# Swaps in a minibinder against a fungal alpha/beta-hydrolase

The target was an alpha/beta-hydrolase from Agaricomycetes.

Target sequence: MRWLRAIAIFGSIVACASRQFPLPLPVGGIPDSAYDELVRFAKFSSAVYQLICPRPLGSTLVESFTSLITDAHGFVARDDETKEIVVAFRGSKDLEDLLTADGNVILIPYESPGVQLNSTEPVEVHAGFLISFNSIARTAIGVVQDQLESYPNYTVVVTGHSLGGAIASLASVSFRVHFPSAHIRLFTFGQPRTGNPGYADVVGKLLGHNNVYRAVHTWDGVPTILPESWGYRHHATEYWQYMEPPEPSTVRRCSGQEDPSCSDSIASTGINLAHGLYFGQIMTADATLCL

Starting binder sequence: MKIMFFAQPKEGLPVHGSPEKIGENRYSVKMNIFYPDGSLEKLEKHAKSVEVEPTDDPEILRLKIVFDDGEVLETEVHKLNIEFL

Structure prediction before any mutation:
Amino acid sequence: MRWLRAIAIFGSIVACASRQFPLPLPVGGIPDSAYDELVRFAKFSSAVYQLICPRPLGSTLVESFTSLITDAHGFVARDDETKEIVVAFRGSKDLEDLLTADGNVILIPYESPGVQLNSTEPVEVHAGFLISFNSIARTAIGVVQDQLESYPNYTVVVTGHSLGGAIASLASVSFRVHFPSAHIRLFTFGQPRTGNPGYADVVGKLLGHNNVYRAVHTWDGVPTILPESWGYRHHATEYWQYMEPPEPSTVRRCSGQEDPSCSDSIASTGINLAHGLYFGQIMTADATLCL
Amino acid sequence: MKIMFFAQPKEGLPVHGSPEKIGENRYSVKMNIFYPDGSLEKLEKHAKSVEVEPTDDPEILRLKIVFDDGEVLETEVHKLNIEFL
């Protein structure tokens, strides 16, 4: 019997005070190691907002790149202690325009330099996000390829916040196709829905659900601003910090693409304060992350 | 008035709640109860009062909801776990 009528008997909870909870499942919770990685890549996703970031989280900056046409921006860093090649993409202050203009919000086939997907269903993505990624795609692929030639056993970690999270998702699929021998992990924070069901399926198929960490902070509204009724679908796997403060016990690993027991279970509205804060990191330019 | 909150009672399950005033002394309170097995129970109840008061700790508020059936939810919430809409 669950905590039957626990809400209906809030005044009677004292009568149930001696009941033991099941020991093997803590209330909310992920391993400390997974939590520490979420904190670390939230900081990388913030560091990329700093225009000049010579030592992202103490790592070696390999190259930064910006499209003058789209303002898409990112960097590649290498951490020799963790054996990681970290690719971070910046969110845009023009997120509202990307989410409201009809030419941006339409779903179009995922067509990107050197990518051919083997899918029996349509694989479609947000036009604006794809245009942004494609404007820097060849540069990002080239830098990662050069690093993998020198460091073939390093893990490629792709990360970003907000728009940068959507770009990071698109990039992770591209890198999987270009680098079939590489281990690729994806960490996003406040990522809007990025593509259709076919795209969500491709992310899971190519990356694996255990290699994708799509973090949502409480009632952040950006993840839901592109609704499912427009043909959009989140890819797995959601990691939902369901309450404050940020700690391993307040984060849930969700199930599937659109888990109804996770952030979809609560109301959220637009760009709000929850969107600007992930795991204690204010998601803006922060020079202290670049020393 | 509309409120959103997350609460972890000392003895009980985590609760997300969104009380919304629908009239004089009338509130609709939608709640999600989070179970240890990862499942969730959705409830909607009506309440006659929803009150938020300070405590001795400046980071902690006390939330009290008196439901129409006479039940009372009284819990402490961190100020970051409550939002007034």
């Amino acid at each position: 019997m669950r905590w039957l009528r626990a809400i209906a008997i809030f005044g009677s909870i004292v009568a149930c005070a001696s009941r033991q909870f099941p020991l093997p499942l803590p209330v909310g919770g992920i391993p400390d190691s997974a939590y520490d990685e979420l904190v670390r890549f939230a900081k990388f996703s913030s560091a990329v907002y700093q225009l000049i970031c010579p030592r992202p989280l103490g790592s070696t900056l390999v190259e930064s790149f910006t499209s003058l046409i789209t303002d898409a921006h990112g960097f590649v860093a290498r951490d020799d202690e963790t054996k990681e090649i970290v690719v971070a993409f910046r969110g845009s202050k023009d997120l509202e325009d990307l989410l409201t203009a009809d030419g941006n919000v339409i779903l179009i086939p995922y067509e990107s330099p050197g990518v051919q997907l083997n899918s029996t269903e349509p694989v479609e993505v947000h036009a604006g996000f794809l245009i942004s990624f494609n404007s820097i795609a060849r540069t990002a692929i080239g830098v990662v390829q050069d690093q993998l030639e020198s460091y073939p056993n390093y893990t490629v970690v792709v990360t970003g916040h907000s728009l940068g999270g959507a770009i990071a998702s698109l990039a992770s699929v591209s890198f999987r196709v270009h680098f079939p021998s590489a281990h690729i992990r994806l960490f996003t924070f406040g990522q809007p829905r990025t593509g259709n069901p076919g795209y969500a399926d491709v992310v899971g198929k190519l990356l694996g659900h255990n290699n994708v960490y799509r973090a949502v902070h409480t009632w952040d509204g950006v993840p839901t601003i592109l609704p499912e009724s427009w043909g959009y679908r989140h890819h797995a796997t959601e990691y939902w910090q369901y309450m404050e403060p940020p700690e391993p016990s307040t984060v849930r690993r969700c199930s599937g693409q659109e888990d109804p027991s996770c952030s979809d279970s609560i109301a959220s509205t637009g760009i709000n304060l929850a969107h600007g804060l992930y795991f204690g990191q204010i998601m803006t330019a922060d020079a202290t992350l670049c020393l | 008035m509309k409120i959103m909150f997350f609460a972890q009672p000392k003895e009980g399950l985590p609760v997300h709640g969104s009380p919304e005033k629908i009239g004089e002394n009338r509130y609709s309170v939608k709640m999600n109860i989070f179970y240890p097995d990862g499942s969730l129970e959705k409830l909607e109840k009506h309440a006659k009062s929803v009150e938020v008061e300070p405590t001795d700790d400046p980071e902690i508020l006390r939330l009290k909801i008196v439901f129409d059936d006479g039940e009372v939810l009284e819990t402490e919430v961190h100020k970051l776990n409550i939002e007034f809409l």

All structures were predicted, and every statement about binding came from scoring those modelled interfaces rather than from measurement.

## Round 1: p.Lys10Leu, p.Ser18Glu, p.Leu80Met, p.Glu83Met

These swaps came out ahead of the starting design in the prediction. On the binder's last strand, Met83 lost the glutamate's hydrogen bond to target Trp219 but still packed against it and reached target Asn272. Binder Glu18, replacing an unengaged serine, hydrogen-bonded to the backbone of target Ala267. In the binder's loops, Met80 stayed against target Glu244 and Leu10 grazed the target.

A nonpolar neighbour may have suited the tryptophan, but the pose shifted and no swap was isolated. All four were kept in the incumbent, the best design so far.

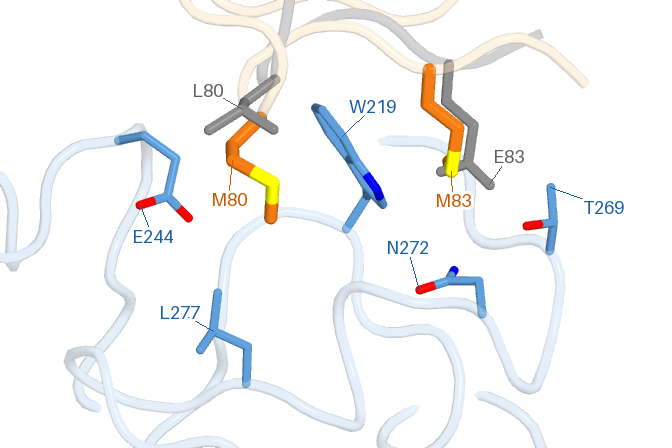
Binder p.Glu83Met and p.Leu80Met, old side chains in gray and new in orange, with target Trp219, Glu244 and Asn272 in blue. In every panel, a dashed line is a polar contact in that particular model; only those that persist from model to model count as bonds in the text.

## Round 2: p.Pro58Glu

This swap scored about level with the incumbent and was not kept. Neither proline nor glutamate at this binder loop position held a lasting contact. The pose moved, and binder Tyr35 and Pro36 left target Phe21 at no evident cost.

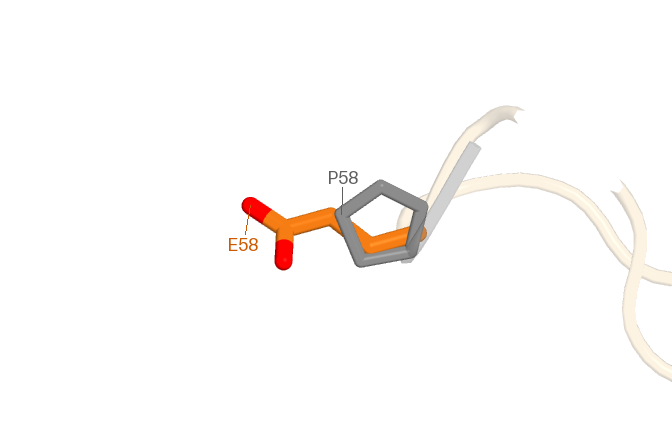
Binder p.Pro58Glu, with the old binder overlaid on the new pose and no target residue near enough to draw.

## Round 3: p.Phe6Gln, p.Met31Gln, p.Lys45Leu, p.Ile60Val

The variant scored below the incumbent and was dropped. Binder Phe6, on the first strand, had nestled among target residues including Trp219, Trp240, Tyr242 and Met243, whereas the other positions had little or no contact. Polar glutamine plausibly suited that aromatic patch poorly, though the variant had no reliable placement to confirm it.

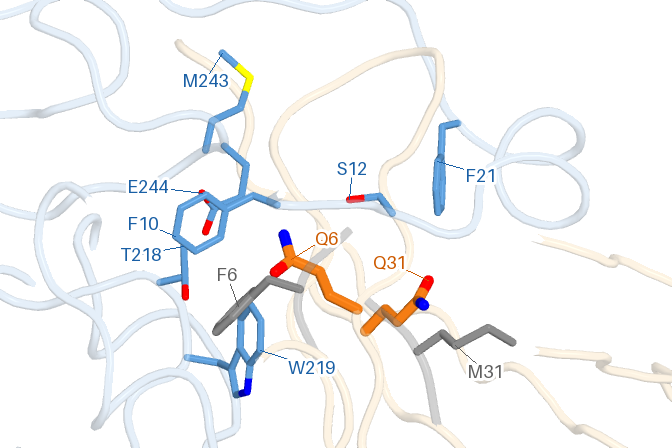
Binder p.Phe6Gln and p.Met31Gln, with target Phe21, Trp219 and Met243.

## Round 4: p.Leu10Tyr, p.Pro14Trp, p.Lys42Ser, p.Leu73Ser

This set was predicted to diminish binding greatly and was discarded. Binder Pro14 had rested on target Val27 and Tyr242, and binder Leu73 on target Ile9; the other two only brushed the target. A bulky tryptophan in the loop or a serine replacing a hydrophobic strand residue might explain why no convincing complex emerged.

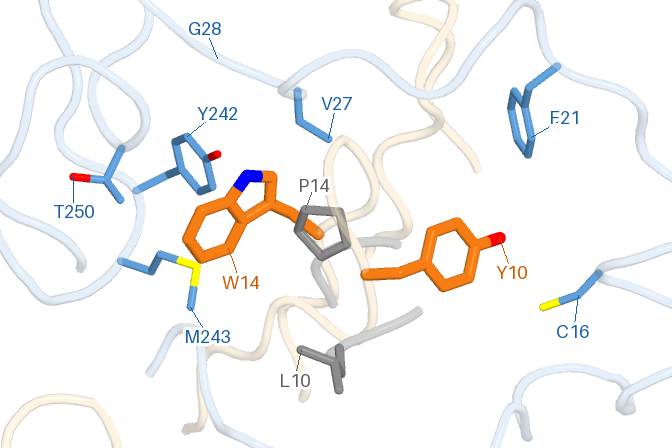
Binder p.Leu10Tyr and p.Pro14Trp overlaid on the earlier pose, with target Val27, Tyr242 and Met243.

## Round 5: p.Gln8Phe, p.His16Leu, p.Thr75Ser, p.Met80Leu

The combination was far inferior by the score, and the incumbent stood. Binder Gln8, His16 and Met80 had lain against target Met243, Ile266 and Glu244, respectively, while binder Thr75 was peripheral. The variant's placement was uncertain. Leucine had already served at binder position 80, so losing the polar side chains at 8 and 16 seemed a likelier cause.

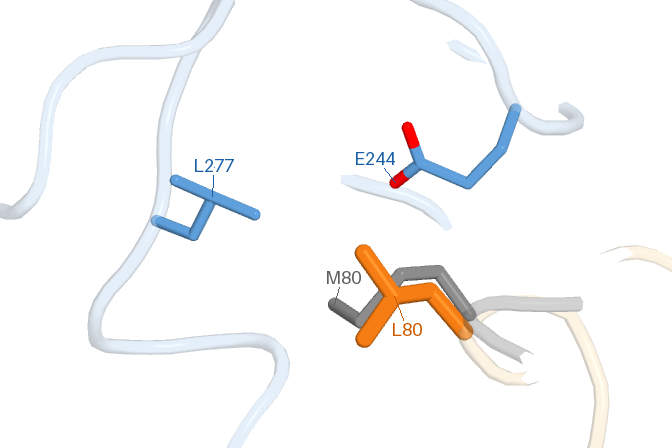
Binder p.Met80Leu overlaid on the earlier pose, with target Glu244 and Leu277.

## Round 6: p.Tyr35Ala, p.Leu40Gln

The pair came out far behind in the prediction and was set aside. Binder Tyr35 had leaned on target Arg19 and Phe21, and binder Leu40 on target Ser261. Stripping an aromatic ring and a hydrophobic side chain from successive strands may have weakened the interface or the sheet itself; no dependable pose remained.

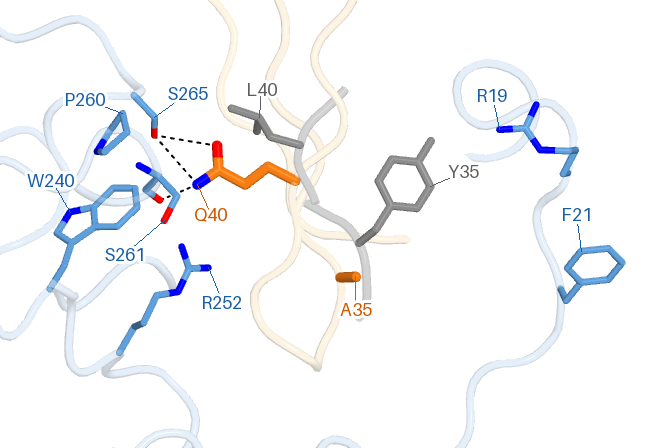
Binder p.Leu40Gln and p.Tyr35Ala, with target Arg19, Phe21, Arg252 and Ser261.

## Round 7: p.Lys2Ile, p.Ala7Lys

These swaps were expected to reduce affinity sharply and were not kept. On the binder's first strand, Lys2 had no stable partner and Ala7 only grazed target Met243. Lysine may have been too large for the alanine's space, but the contacts did not explain the unsettled pose.

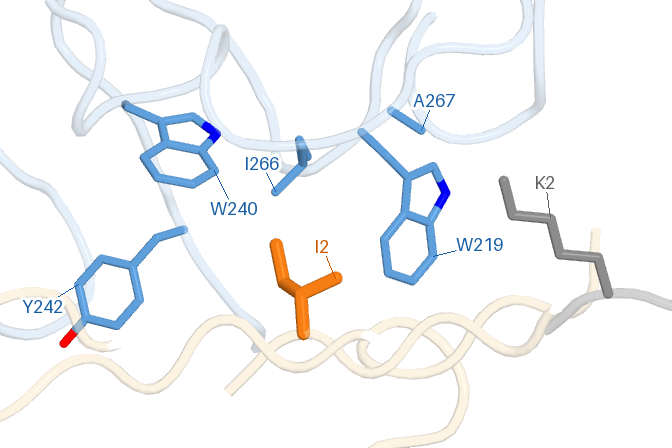
Binder p.Lys2Ile overlaid on the earlier pose, with target Trp219, Ile266 and Ala267.

## Round 8: p.Met31Asp, p.Lys45Tyr

The variant scored far below the incumbent and was dropped. Binder Met31 had no persistent contact and binder Lys45 merely skimmed target Gly11, so lost contacts hardly accounted for the uncertain docking. Aspartate, charged and poorly suited to strands, may have disturbed the fold.

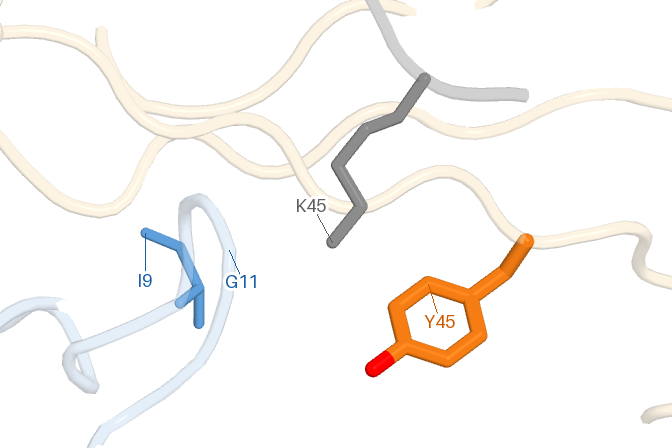
Binder p.Lys45Tyr overlaid on the earlier pose, with target Ile9 and Gly11.

## Round 9: p.Asn81Gly

This swap was predicted to boost binding and joined the incumbent. Binder Asn81 had packed against target Met243 and Glu244 and hydrogen-bonded to the latter's backbone; glycine only brushed target Trp219 and Glu244. As the pose shifted, binder His78 gained target Pro245, while binder Tyr35 and Pro36 left target Phe21. Glycine's backbone freedom perhaps let the loop settle better, outweighing the lost bond.

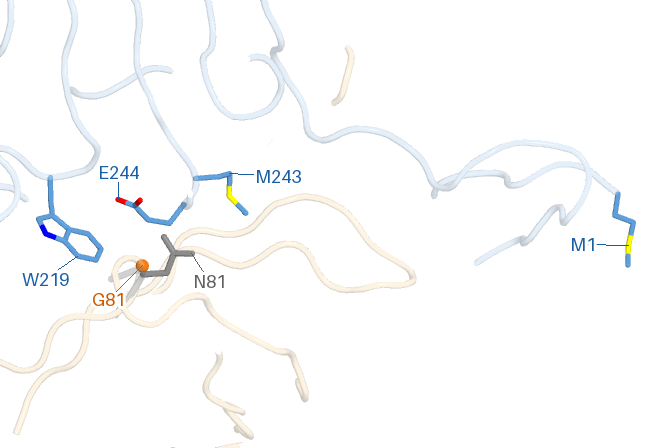
Binder p.Asn81Gly, with target Trp219, Met243 and Glu244.

## Round 10: p.Gly38Glu

By the score this swap was inferior, and it was left out. The backbone of binder Gly38 had hydrogen-bonded to target Arg252 and Ser261, which glutamate scarcely touched. Although an acid might have paired with the arginine, adding a side chain apparently spoiled the close backbone approach. New packing of binder Met83 and Leu85 on target Thr269 did not compensate.

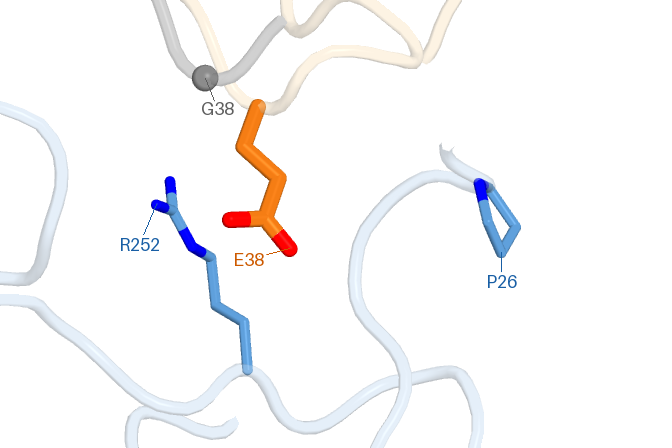
Binder p.Gly38Glu, with target Pro26 and Arg252.

## Round 11: p.Glu11Leu, p.Met80Ile

The prediction put this pair far behind, leaving the incumbent unchanged. In the binder's loops, Glu11 had lain against target Trp3 and Met80 against target Glu244. The variant could not be placed reliably. Beta-branched isoleucine may have fitted worse than leucine or methionine, or the lost charge may have mattered.

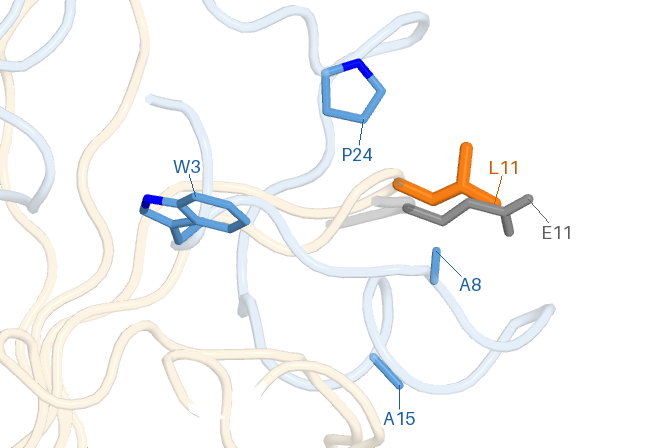
Binder p.Glu11Leu, with target Trp3 and Pro24.

## Round 12: p.Phe5Asp

This swap was expected to reduce affinity greatly and was discarded. Binder Phe5 had made only glancing contact with target Trp219, yet replacing it left no trustworthy pose. The ring probably supported the binder's own fold, where a charge would be costly.

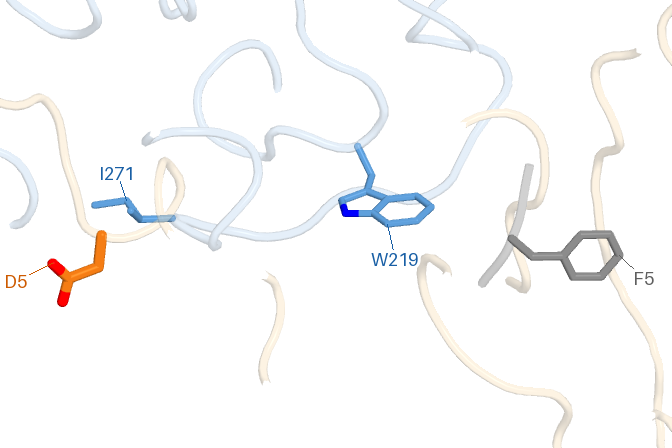
Binder p.Phe5Asp overlaid on the earlier pose, with target Trp219 and Ile271.

## Round 13: p.Leu10Asp, p.Leu13Pro, p.Glu18Asp, p.Phe34Met

The set roughly tied with the incumbent in the prediction and was not adopted. Binder Met34 kept the phenylalanine's packing on target Trp240 and exchanged target Val27 for Tyr242, suggesting that another large hydrophobe could serve on this strand. The other positions had little or no contact before or after.

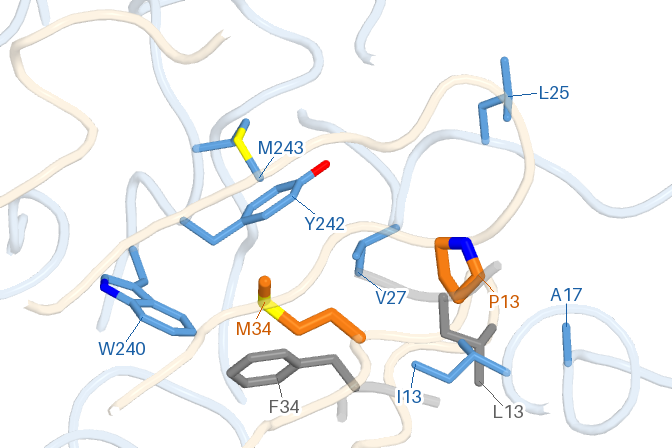
Binder p.Phe34Met and p.Leu13Pro, with target Val27, Trp240 and Tyr242.

## Round 14: p.Glu11Pro, p.Leu13Val, p.Leu40Lys, p.Val72Thr

These swaps scored far below the incumbent and were dropped. Binder Glu11 and Leu40 had contacted target Trp3 and Ser261, respectively; the other two had no regular partner. Proline may have strained the loop, or lysine, like glutamine earlier, may have replaced leucine poorly. The pose was too uncertain to tell.

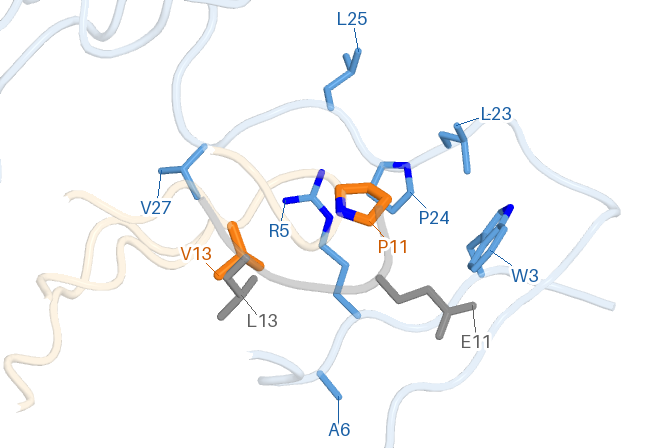
Binder p.Glu11Pro and p.Leu13Val overlaid on the earlier pose, with target Trp3, Leu25 and Val27.

## Round 15: p.His16Met, p.Lys45Phe

Together these were predicted to diminish binding steeply, so the incumbent stayed. Binder His16 had packed against target Ile266, and binder Lys45 against target Phe10. Greasier strand residues might have suited such partners, yet no well-defined complex formed, and the contacts did not show why.

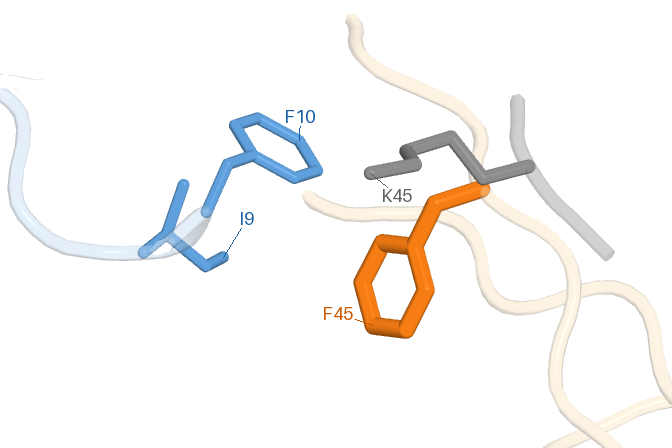
Binder p.Lys45Phe overlaid on the earlier pose, with target Ile9 and Phe10.

## Round 16: p.Pro58Glu, p.His78Tyr

This pair was far superior by the score and entered the incumbent. Binder Tyr78 retained the histidine's packing on target Glu244 and Pro245, added target Pro22 and Leu23, and hydrogen-bonded to the Leu23 backbone. In the shifted pose, binder Gln8 reached target Leu25 and Pro26.

Binder Glu58 still lacked a partner and had been neutral alone in round 2. The gain therefore probably came from tyrosine, whose longer aromatic side chain bridged two target loops.

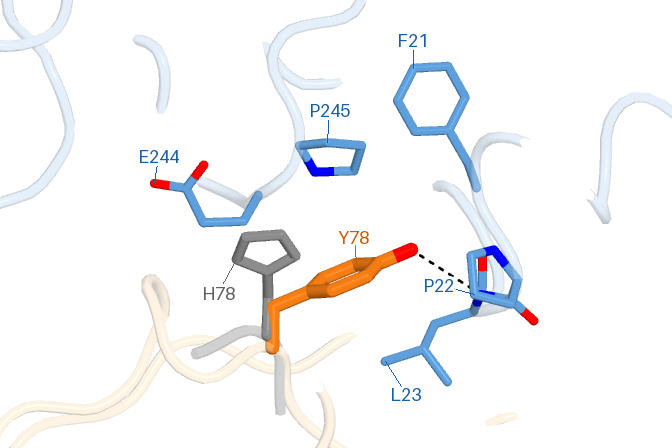
Binder p.His78Tyr, with target Pro22, Leu23, Glu244 and Pro245.

## Round 17: p.Pro14Leu, p.Leu40Met, p.Glu76Gln, p.Tyr78Val

The variant came out far behind in the prediction and was not kept. Valine was presumably too short to span the target loops as binder Tyr78 had. However, binder Pro14, Leu40 and Glu76 had also touched target Tyr242, Ser261 and Leu23, respectively, and with no credible pose the blame could not be divided.

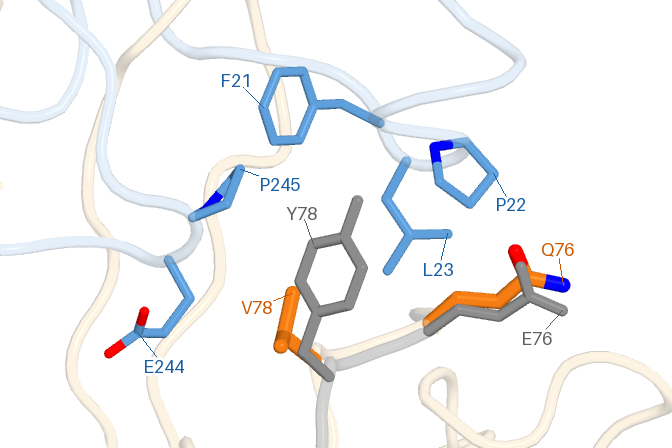
Binder p.Tyr78Val and p.Glu76Gln overlaid on the earlier pose, with target Pro22, Leu23, Glu244 and Pro245.

## The final design

The best design came from round 16 and scored far above the start, with a confidently predicted interface. It carried p.Lys10Leu, p.Ser18Glu, p.Pro58Glu, p.His78Tyr, p.Leu80Met, p.Asn81Gly and p.Glu83Met.

Final binder sequence: MKIMFFAQPLEGLPVHGEPEKIGENRYSVKMNIFYPDGSLEKLEKHAKSVEVEPTDDEEILRLKIVFDDGEVLETEVYKMGIMFL

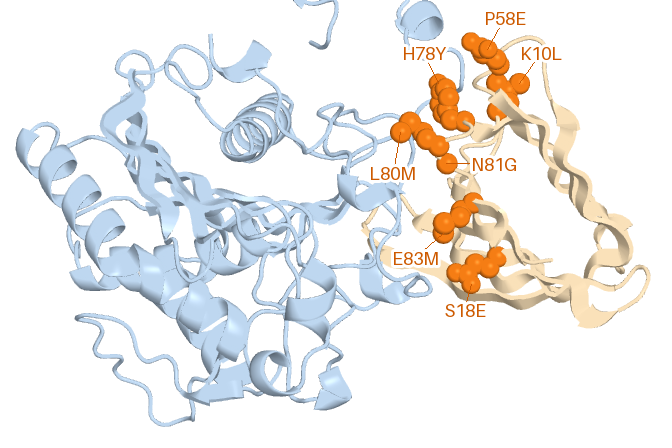
The final complex, target pale blue and binder pale orange, with side chains that differ from the start as orange spheres.

## What the predictions favored

The predictions favored hydrophobic cover for target Trp219, Trp240, Tyr242 and Met243, supplied by binder Met4, Phe6, Pro14, Phe34 and Met83. They also favored tyrosine at binder position 78, linking target Pro22 and Leu23 with Glu244 and Pro245, and glycine at binder position 81.

Polar contacts relied heavily on backbone atoms. Target Arg252 bonded to the main chain of binder Tyr35, Gly38 and Ser39, while binder Glu18, Asn32 and Lys42 bonded to the target's main chain at Ser265 or Ala267.

The clearest things to avoid were acids replacing binder Phe5 or Gly38, each tested alone. Grouped swaps argued more tentatively against polar residues at binder positions 6 and 40, hydrophobic replacements for His16, and a small side chain in place of Tyr78.